User: How can a nanobody hold on to a site made mostly of beta strands, where exposed backbone needs hydrogen-bond partners and nonpolar side chains need cover? The target is a DUF2914 domain-containing protein from Nautiliaceae.

Target sequence: MKKILLLCFTLITLFGYDVKEFVTCKDVQNLTPVEITDKFTTADKKVYAFAYFTNIEENSLIDFIWEKEVNGIWKLYADIQLPIFAGVRWRTYSNITIRPFFTGKWRVSIVEGNDTIDTKEFYITEANETK

Starting nanobody: QVQLQESGGGLVQAGGSLRLSCAASGSSISSYINGWYRQAPGKEREFVAAINTGGSTIYADSVKGRFTISRDNAKNTVYLQMNSLKPEDTAVYYCAVSHPGSGNFAYWGQGTQVTVSS

In silico complex, binder last:
Amino acid sequence: MKKILLLCFTLITLFGYDVKEFVTCKDVQNLTPVEITDKFTTADKKVYAFAYFTNIEENSLIDFIWEKEVNGIWKLYADIQLPIFAGVRWRTYSNITIRPFFTGKWRVSIVEGNDTIDTKEFYITEANETK
Amino acid sequence: QVQLQESGGGLVQAGGSLRLSCAASGSSISSYINGWYRQAPGKEREFVAAINTGGSTIYADSVKGRFTISRDNAKNTVYLQMNSLKPEDTAVYYCAVSHPGSGNFAYWGQGTQVTVSS
């Protein structure tokens, strides 16, 4: 008598969609993340956050929330709202432009309403001038 | 390449209505997701409404029941009907069109000012 533990670590979604991929990267081309990394320098132009949603049961509005850690406290930098229409798949992204004083610890989150769906931390360091 | 031009903004008293238009040229809007965003002074640009190629719509919670996005493919024009306007609706309103097959907006109009007085 064998009970298969029914704890499906299936990614049962709490929000009517699955987040198949959520990454930070240096670019997005043709809705595909390019140079996936959590480490950037002030010589990079932008940080991109790419999200891939699947099995979207109903129309949703999500936010990309960009925050910088300042003295142990997460400070809001940007809140970018994007629609997600019901369907099989949806790719979207948000970005911030890197400026010289942006060095430090950052995070970007996918949020719906008051609920954080996923979060990625990343770091921006000073570019090596001589290199 | 798509060019977008908003019109229909202006000054209106609270409780009033305005209809914004976004005329597109250079490409047919029927192949894109069309949207409206707004930006008040000192605030970030925020989502207002979008309509997909199939006519399905999404609204920000702050405008649901008061604003209606619609599209006239024959006129290549997107509309935002704004009813029961409030002072907090005061902003520059921008229309936008997506990249094909995505929710990322690539082309933006110049904006039209909406001012709602109390």
């Amino acid at each position: 008598m064998k009970k298969i533990l029914l704890l499906c670590f299936t990614l049962i979604t709490l929000f009517g969609y699955d987040v198949k991929e959520f990454v930070t990267c240096k670019d997005v081309q043709n809705l595909t993340p390019v140079e996936i990394t959590d480490k950037f320098t002030t010589a990079d132009k932008k940080v991109y956050a790419f999200a891939y949603f699947t099995n979207i049961e109903e129309n949703s509005l999500i936010d990309f929330i960009w925050e910088k850690e300042v003295n142990g406290i997460w400070k809001l930098y940007a809140d970018i709202q994007l629609p997600i229409f019901a369907g099989v798949r949806w790719r979207t992204y948000s970005n911030i432009t890197i400026r010289p004083f942006f060095t430090g610890k950052w995070r970007v989150s996918i949020v719906e309403g008051n609920d954080t769906i996923d979060t990625k931390e990343f770091y921006i360091t000073e570019a090596n001038e001589t290199k | 390449q798509v060019q977008l031009q908003e019109s229909g903004g202006g000054l209106v008293q609270a409780g009033g209505s305005l209809r914004l238009s976004c005329a597109a040229s250079g490409s047919s809007i029927s192949s894109y997701i069309n949207g409206w965003y707004r930006q008040a002074p000192g605030k970030e640009r925020e989502f207002v409404a979008a309509i997909n190629t199939g006519g399905s719509t999404i609204y920000a919670d702050s405008v649901k029941g008061r604003f209606t996005i619609s599209r006239d493919n024959a006129k290549n024009t997107v509309y935002l009907q704004m009813n029961s306007l409030k002072p907090e609706d005061t902003a520059v309103y921008y229309c936008a069109v997506s990249h094909p097959g995505s929710g990322n907006f690539a082309y933006w109009g110049q904006g039209t000012q909406v001012t709602v007085s109390s």

Reply: It has to match both kinds of surface at once. The structures and binding effects discussed here are model predictions, not experimental findings. Numbering runs sequentially along each chain, without an antibody scheme.

In the starting nanobody, framework residues Tyr37, Glu44 and Phe47 hydrogen-bond to the target's backbone at Asp79 and Gln81. CDR1 covers target Phe85 and Trp90, CDR2 meets Asn59, Pro83 and Phe85, and CDR3 reaches Leu31, Pro83, Thr92 and Tyr93. Each round mutates the template, meaning the best nanobody so far, and is compared with it.

User: What does I33P do in CDR1?

Reply: It comes out behind in the prediction. Ile33 rests against the target's Phe85 and Trp90, whereas proline only grazes them, probably leaving both aromatic rings less well covered. The starting design remains the template.

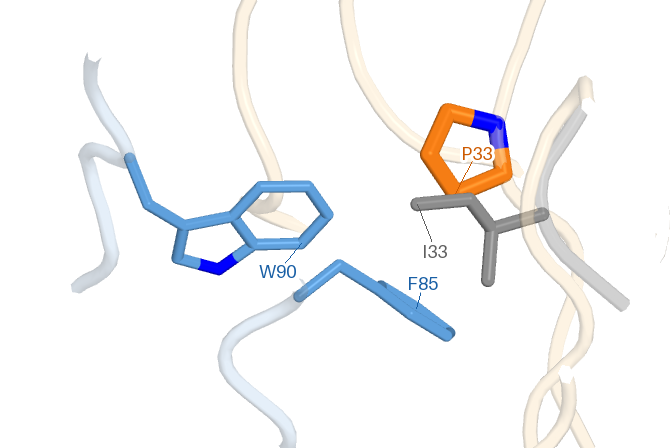
I33P beside target Phe85 and Trp90, with the old side chain gray, the new one orange and target residues blue. The close-ups each come from a single predicted structure, whose polar contacts are dashed; the text follows the consensus of the predictions, so the two can differ.

User: What about I58L/N104P?

Reply: Predicted binding is improved, and this becomes the template. In CDR2, Leu58 keeps target Asn59 and Pro83 but trades Phe85 for Ser60 and Leu61. In CDR3, Pro104 gives up asparagine's hydrogen bonds to target Thr92 and Tyr93 while still lying against Tyr93. Its neighbor Gly103 gains a backbone-to-backbone hydrogen bond with target Arg91. Proline may steady the loop for that pairing, though either mutation could supply the gain.

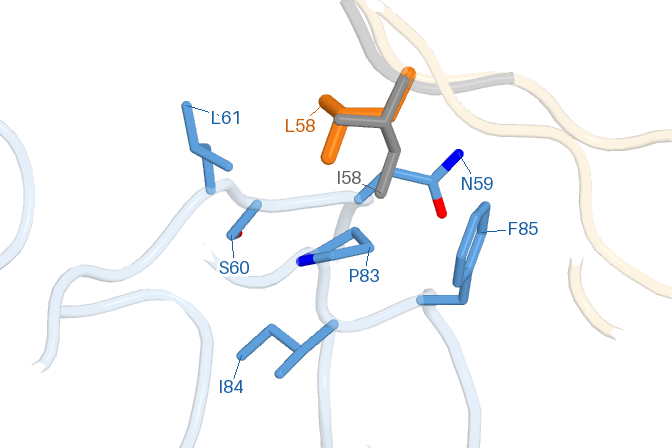
I58L with target Asn59, Ser60, Leu61, Pro83 and Phe85.

User: How does I33A/S56D fare?

Reply: It ranks lower and is dropped. Ala33 retains target Trp90 but loses Phe85, while Asp56 in CDR2 bonds to target Asn59 as serine does. The nanobody shifts, gaining contacts through Glu44 but breaking the hydrogen bonds from Tyr37 and Phe47 to target Gln81, and from Thr57 to Asn59.

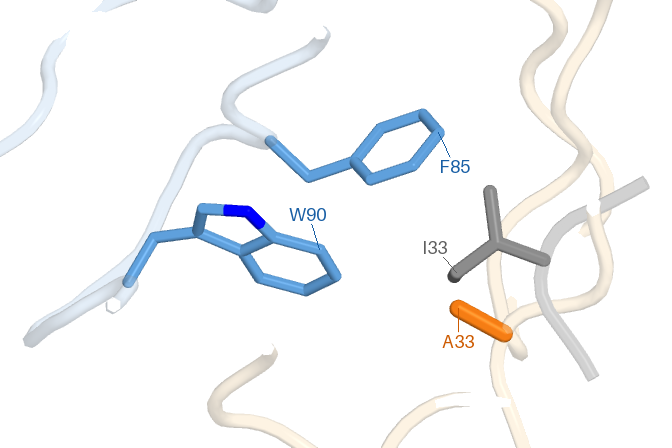
I33A with target Phe85 and Trp90.

User: And S102G in CDR3?

Reply: The mutation is computed to be favorable and joins the template. Ser102 only brushes target Leu31 and Arg91, and glycine lightly touches these and Trp90. Such faint contacts don't explain the gain, but glycine's backbone freedom may help the loop settle.

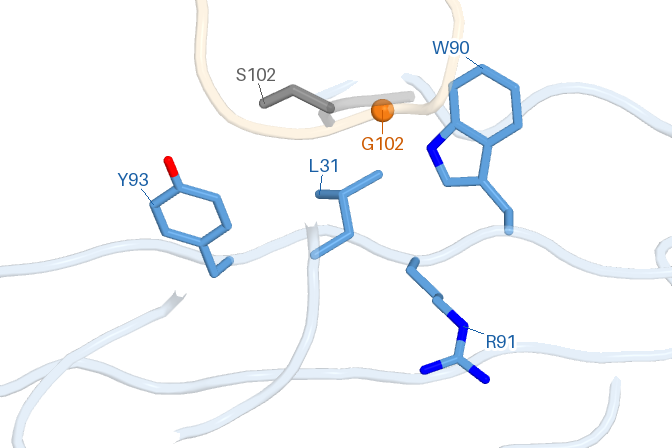
S102G with target Leu31, Trp90, Arg91 and Tyr93.

User: What happens with I33N/S56A?

Reply: Predicted binding is reduced, so the template stays. Polar Asn33 loses target Phe85 and hardly reaches Trp90. Ala56 picks up Phe85 but has no hydroxyl to bond with target Asn59. In CDR3, Gly103 also loses a hydrogen bond to target Thr92. Either mutation could be responsible.

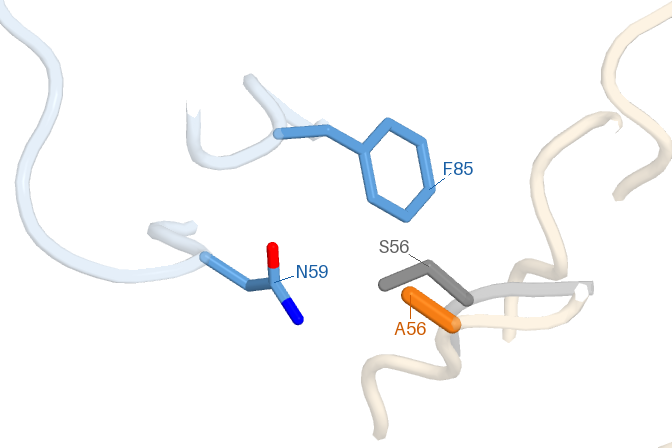
S56A with target Asn59 and Phe85.

User: What about N52Y/L58K, both in CDR2?

Reply: The pair ranks far lower and is discarded. In the template, Asn52 lies against target Phe85, and Leu58 against Asn59, Ser60, Leu61 and Pro83. The mutant has no reliably predicted placement, so its contacts can't be read. Tyrosine's bulk or lysine's charge near nonpolar groups may be the cause.

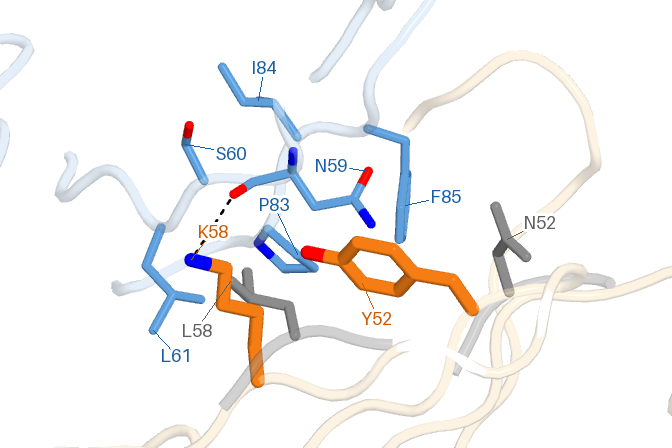
N52Y/L58K with target Asn59, Ser60, Leu61, Pro83 and Phe85.

User: How does I33V/P104A compare?

Reply: It falls behind the template in the prediction and is not kept. Val33 still contacts target Phe85 and Trp90, and Ala104 still contacts Tyr93. With the partners unchanged, the cause is unclear, although both side chains are smaller and alanine lacks proline's rigidity.

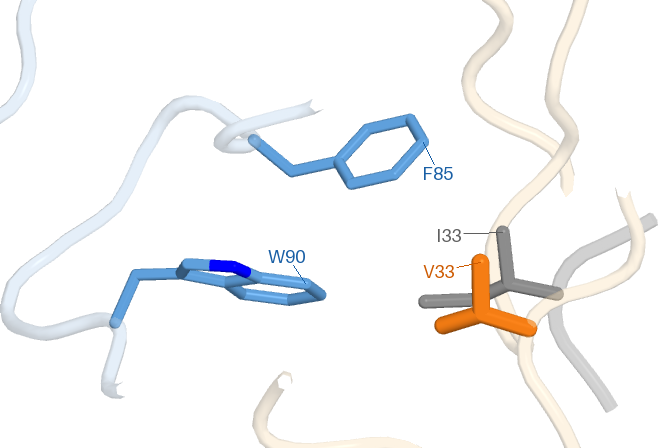
I33V with target Phe85 and Trp90.

User: What does P100R/G103R do to CDR3?

Reply: It is computed to be strongly unfavorable, leaving the template unchanged. Pro100 only skims target Trp90, while Arg100 hydrogen-bonds to target Asn30. Arg103 leans on target Leu31, and the backbone bond to Thr92 passes from nanobody position 103 to Gly102. That suggests a rearranged loop, with a cost the new contacts don't repay.

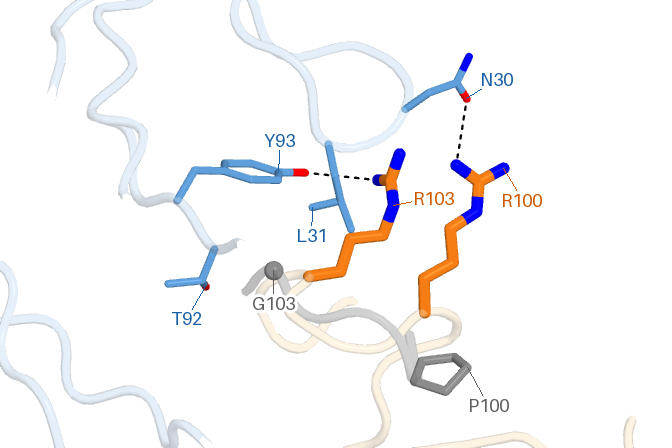
P100R/G103R with target Asn30, Leu31, Thr92 and Tyr93.

User: And A50L/P104L?

Reply: Predicted binding is sharply reduced, and neither is retained. In CDR2, Leu50 extends alanine's contact with target Pro83 to Phe85 and Trp90. Leu104 adds target Asn30 and Leu31 to Tyr93. But the nanobody shifts, and Tyr37 and Phe47 lose their hydrogen bonds to target Gln81, which nanobody Asp61 now engages. The added bulk plausibly pushes the framework out of position.

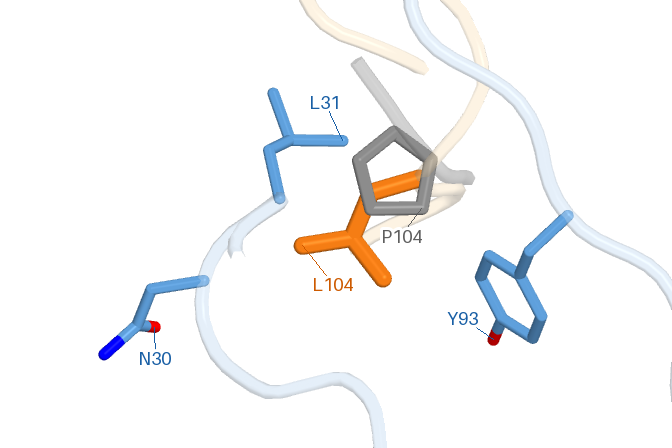
P104L with target Asn30, Leu31 and Tyr93, the old binder laid onto the new pose.

User: What is the result for I51L/P104D?

Reply: It comes out far behind in the prediction and is set aside. CDR2 position 51 scarcely touches target Phe85 with either side chain. Asp104 stays against target Tyr93, but brings a charge where proline offers a rigid, nonpolar ring. Tyr37 and Phe47 again lose their bonds to target Gln81, suggesting that the disturbance spreads to the framework.

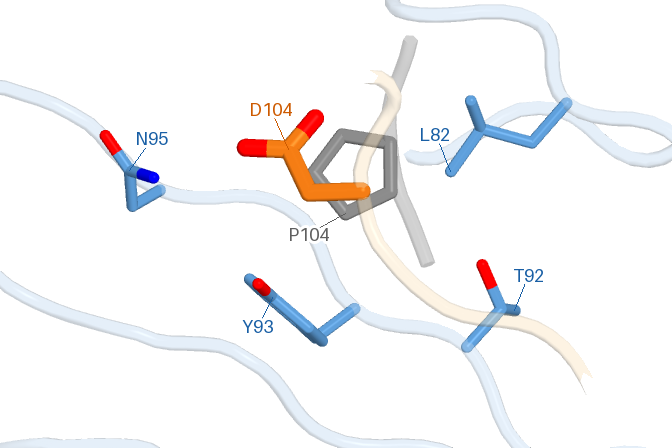
P104D with target Leu82, Thr92, Tyr93 and Asn95.

User: What about G103S alone?

Reply: The design ranks lower, so glycine stays. Gly103 makes a backbone hydrogen bond to target Thr92, whereas serine has only glancing contact with Leu31, Arg91 and Thr92. Nanobody Phe105 also loses target Leu82. Even a small side chain seems to alter how the loop sits.

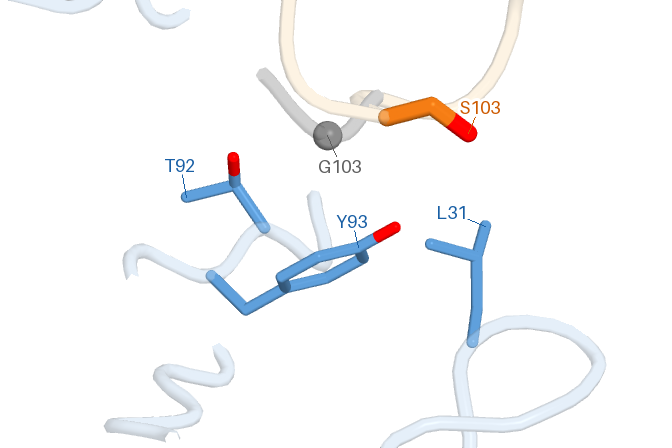
G103S with target Leu31, Thr92 and Tyr93.

User: How does G101I/F105M do in CDR3?

Reply: Predicted binding is essentially unchanged, and the template stands. Ile101 packs against target Leu31, which glycine only brushes. Met105 keeps phenylalanine's contact with target Pro83 but loses Leu82. A gain may offset a loss, or both mutations may matter little.

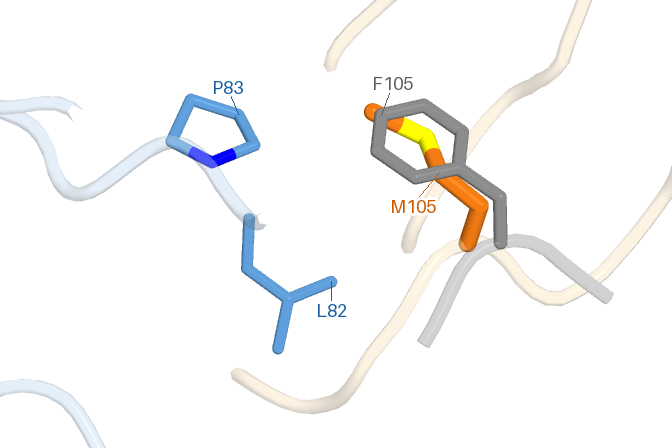
F105M with target Leu82 and Pro83.

User: And H99D/G101E in the same loop?

Reply: This pair comes out ahead in the prediction and becomes the template. His99 has no lasting target contact, and Asp99 only grazes target Trp90. Glu101, much like glycine, lightly touches target Leu31 and Trp90. Nanobody Pro104 gains contact with target Leu82. The acids may adjust the loop or attract the target's nearby arginines from a distance, but no salt bridge appears.

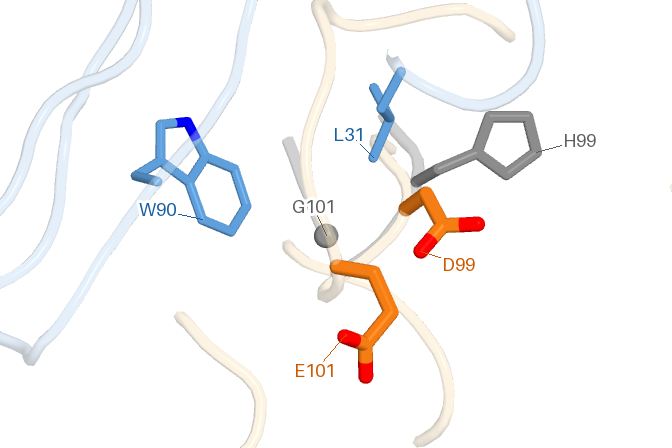
H99D/G101E with target Leu31 and Trp90.

User: What comes of G103W/F105I?

Reply: It ranks much lower and is dropped. Trp103 preserves the backbone bonds to target Arg91 and Thr92 and adds packing against Pro83 and Trp90. Ile105, however, leaves target Leu82 and Pro83 and just brushes Tyr93. Tyr37 and Phe47 lose their bonds to target Gln81. Tryptophan's extra contacts apparently can't compensate, and its bulk may contribute to the losses.

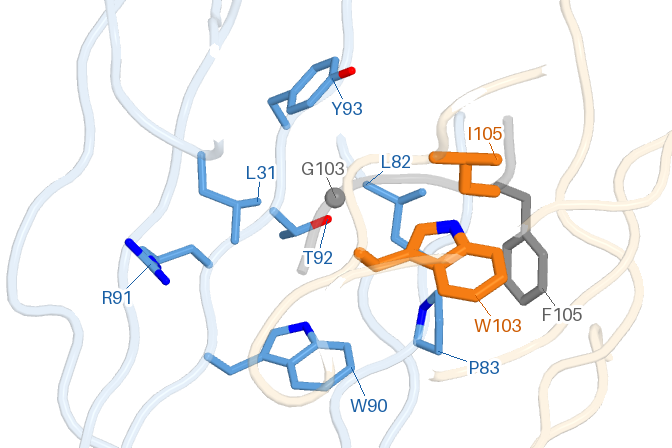
G103W/F105I with target Leu82, Pro83, Trp90, Arg91, Thr92 and Tyr93.

User: How about L58F/F105V?

Reply: The prediction puts it far behind, so the template holds. Phe58 meets the same target residues as leucine. Val105 makes no stable contact, leaving target Leu82 and Pro83, which also lose nanobody Pro104 and Ala50, respectively. Valine's short reach is the likelier cause, though it isn't tested alone.

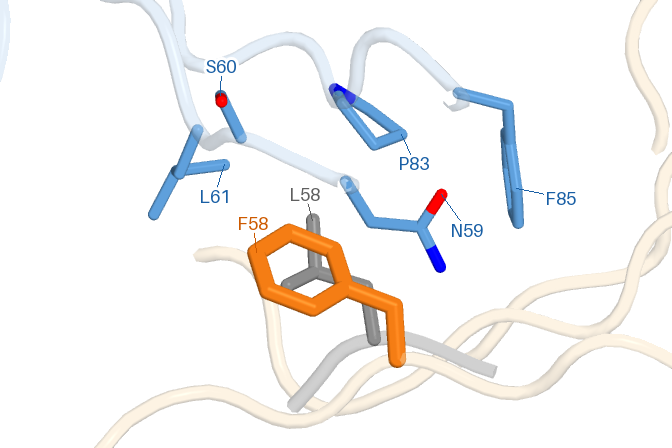
L58F with target Asn59, Ser60, Leu61, Pro83 and Phe85.

User: What does T57R/G102D do?

Reply: It is computed to be highly unfavorable and is not adopted. Where glycine makes only light contact, Asp102 forms salt bridges with target Arg89 and Arg91 and packs against Trp90. But Arg57 in CDR2 loses threonine's backbone bond to target Asn59, and Phe47 loses its bond to target Gln81. Exposed salt bridges compete with water and may not repay these losses.

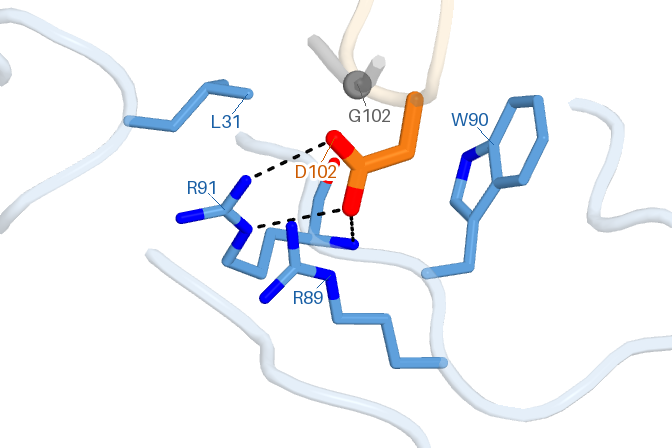
G102D with target Leu31, Arg89, Trp90 and Arg91.

User: And F105L by itself?

Reply: Predicted binding is greatly reduced, so phenylalanine stays. Leu105 keeps no steady hold on target Leu82 or Pro83, and nanobody Pro104 loses Leu82 too. Being hydrophobic is evidently not enough. Leucine, like isoleucine and valine, probably lacks the reach to Pro83 that phenylalanine and methionine have.

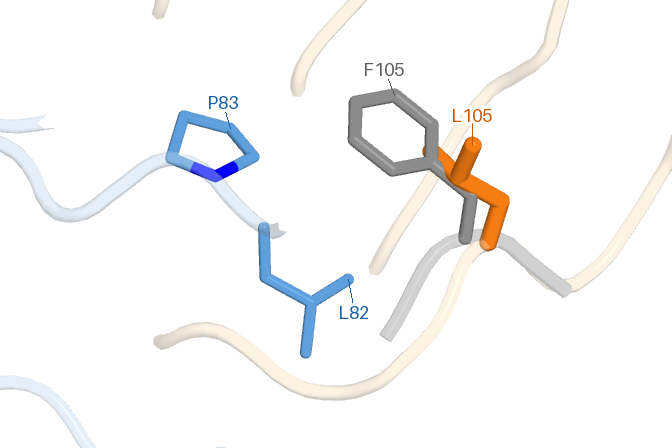
F105L with target Leu82 and Pro83.

User: What about T57I/G103S?

Reply: It ranks lower, and the template is retained. Ile57 preserves the backbone bond to target Asn59. Ser103 contacts and hydrogen-bonds to target Thr92, but loses glycine's backbone pairing with Arg91. Since G103S also ranks lower alone, serine is the likelier cause.

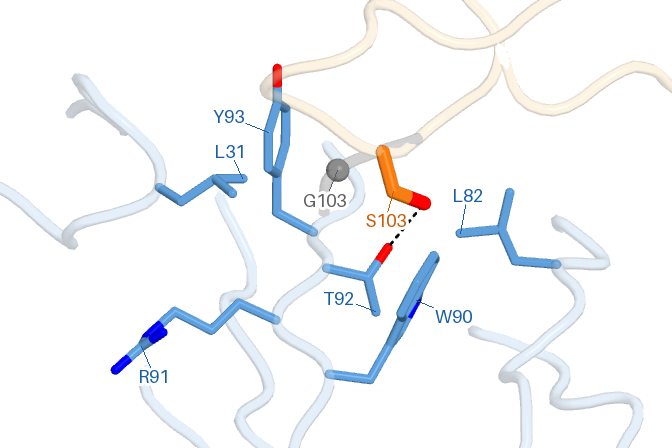
G103S with target Leu31, Leu82, Trp90, Arg91, Thr92 and Tyr93.

User: Which design is best overall?

Reply: The template carrying I58L/H99D/G101E/S102G/N104P. It ranks far higher than the start, and its interface is predicted with confidence.

Final nanobody: QVQLQESGGGLVQAGGSLRLSCAASGSSISSYINGWYRQAPGKEREFVAAINTGGSTLYADSVKGRFTISRDNAKNTVYLQMNSLKPEDTAVYYCAVSDPEGGPFAYWGQGTQVTVSS

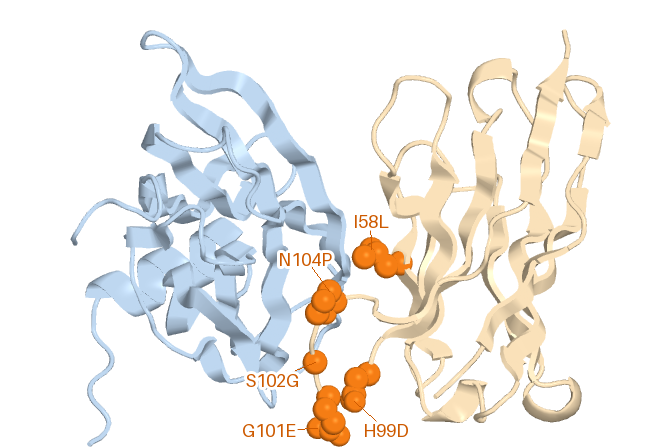
The final complex, with the target pale blue, the nanobody pale orange and side chains that differ from the start as orange spheres.

User: So what does this target want from a binder?

Reply: The predictions favor close-fitting nonpolar contacts held in place by backbone hydrogen bonds. Nanobody Ile33 covers target Phe85 and Trp90, and Phe105 reaches Leu82 and Pro83. Leu58 lies against target Leu61 and Pro83, beside a small Ala50, while Asn52 meets Phe85. Tyr37, Glu44 and Phe47 secure the target's backbone at Asp79 and Gln81, and Ser56 and Thr57 bond to Asn59.

In CDR3, the predictions favor glycine at 102 and 103, with Gly103 bonding to target Arg91 and Thr92, followed by Pro104 against Leu82 and Tyr93. Acids at 99 and 101 help as a pair, but like Leu58 and Pro104, their separate effects are unresolved.

The changes to avoid, as modelled, are smaller or polar residues at 33, branched aliphatic residues at 105, a side chain at 103, and added bulk or charge that comes at the expense of the framework's hydrogen bonds to target Gln81.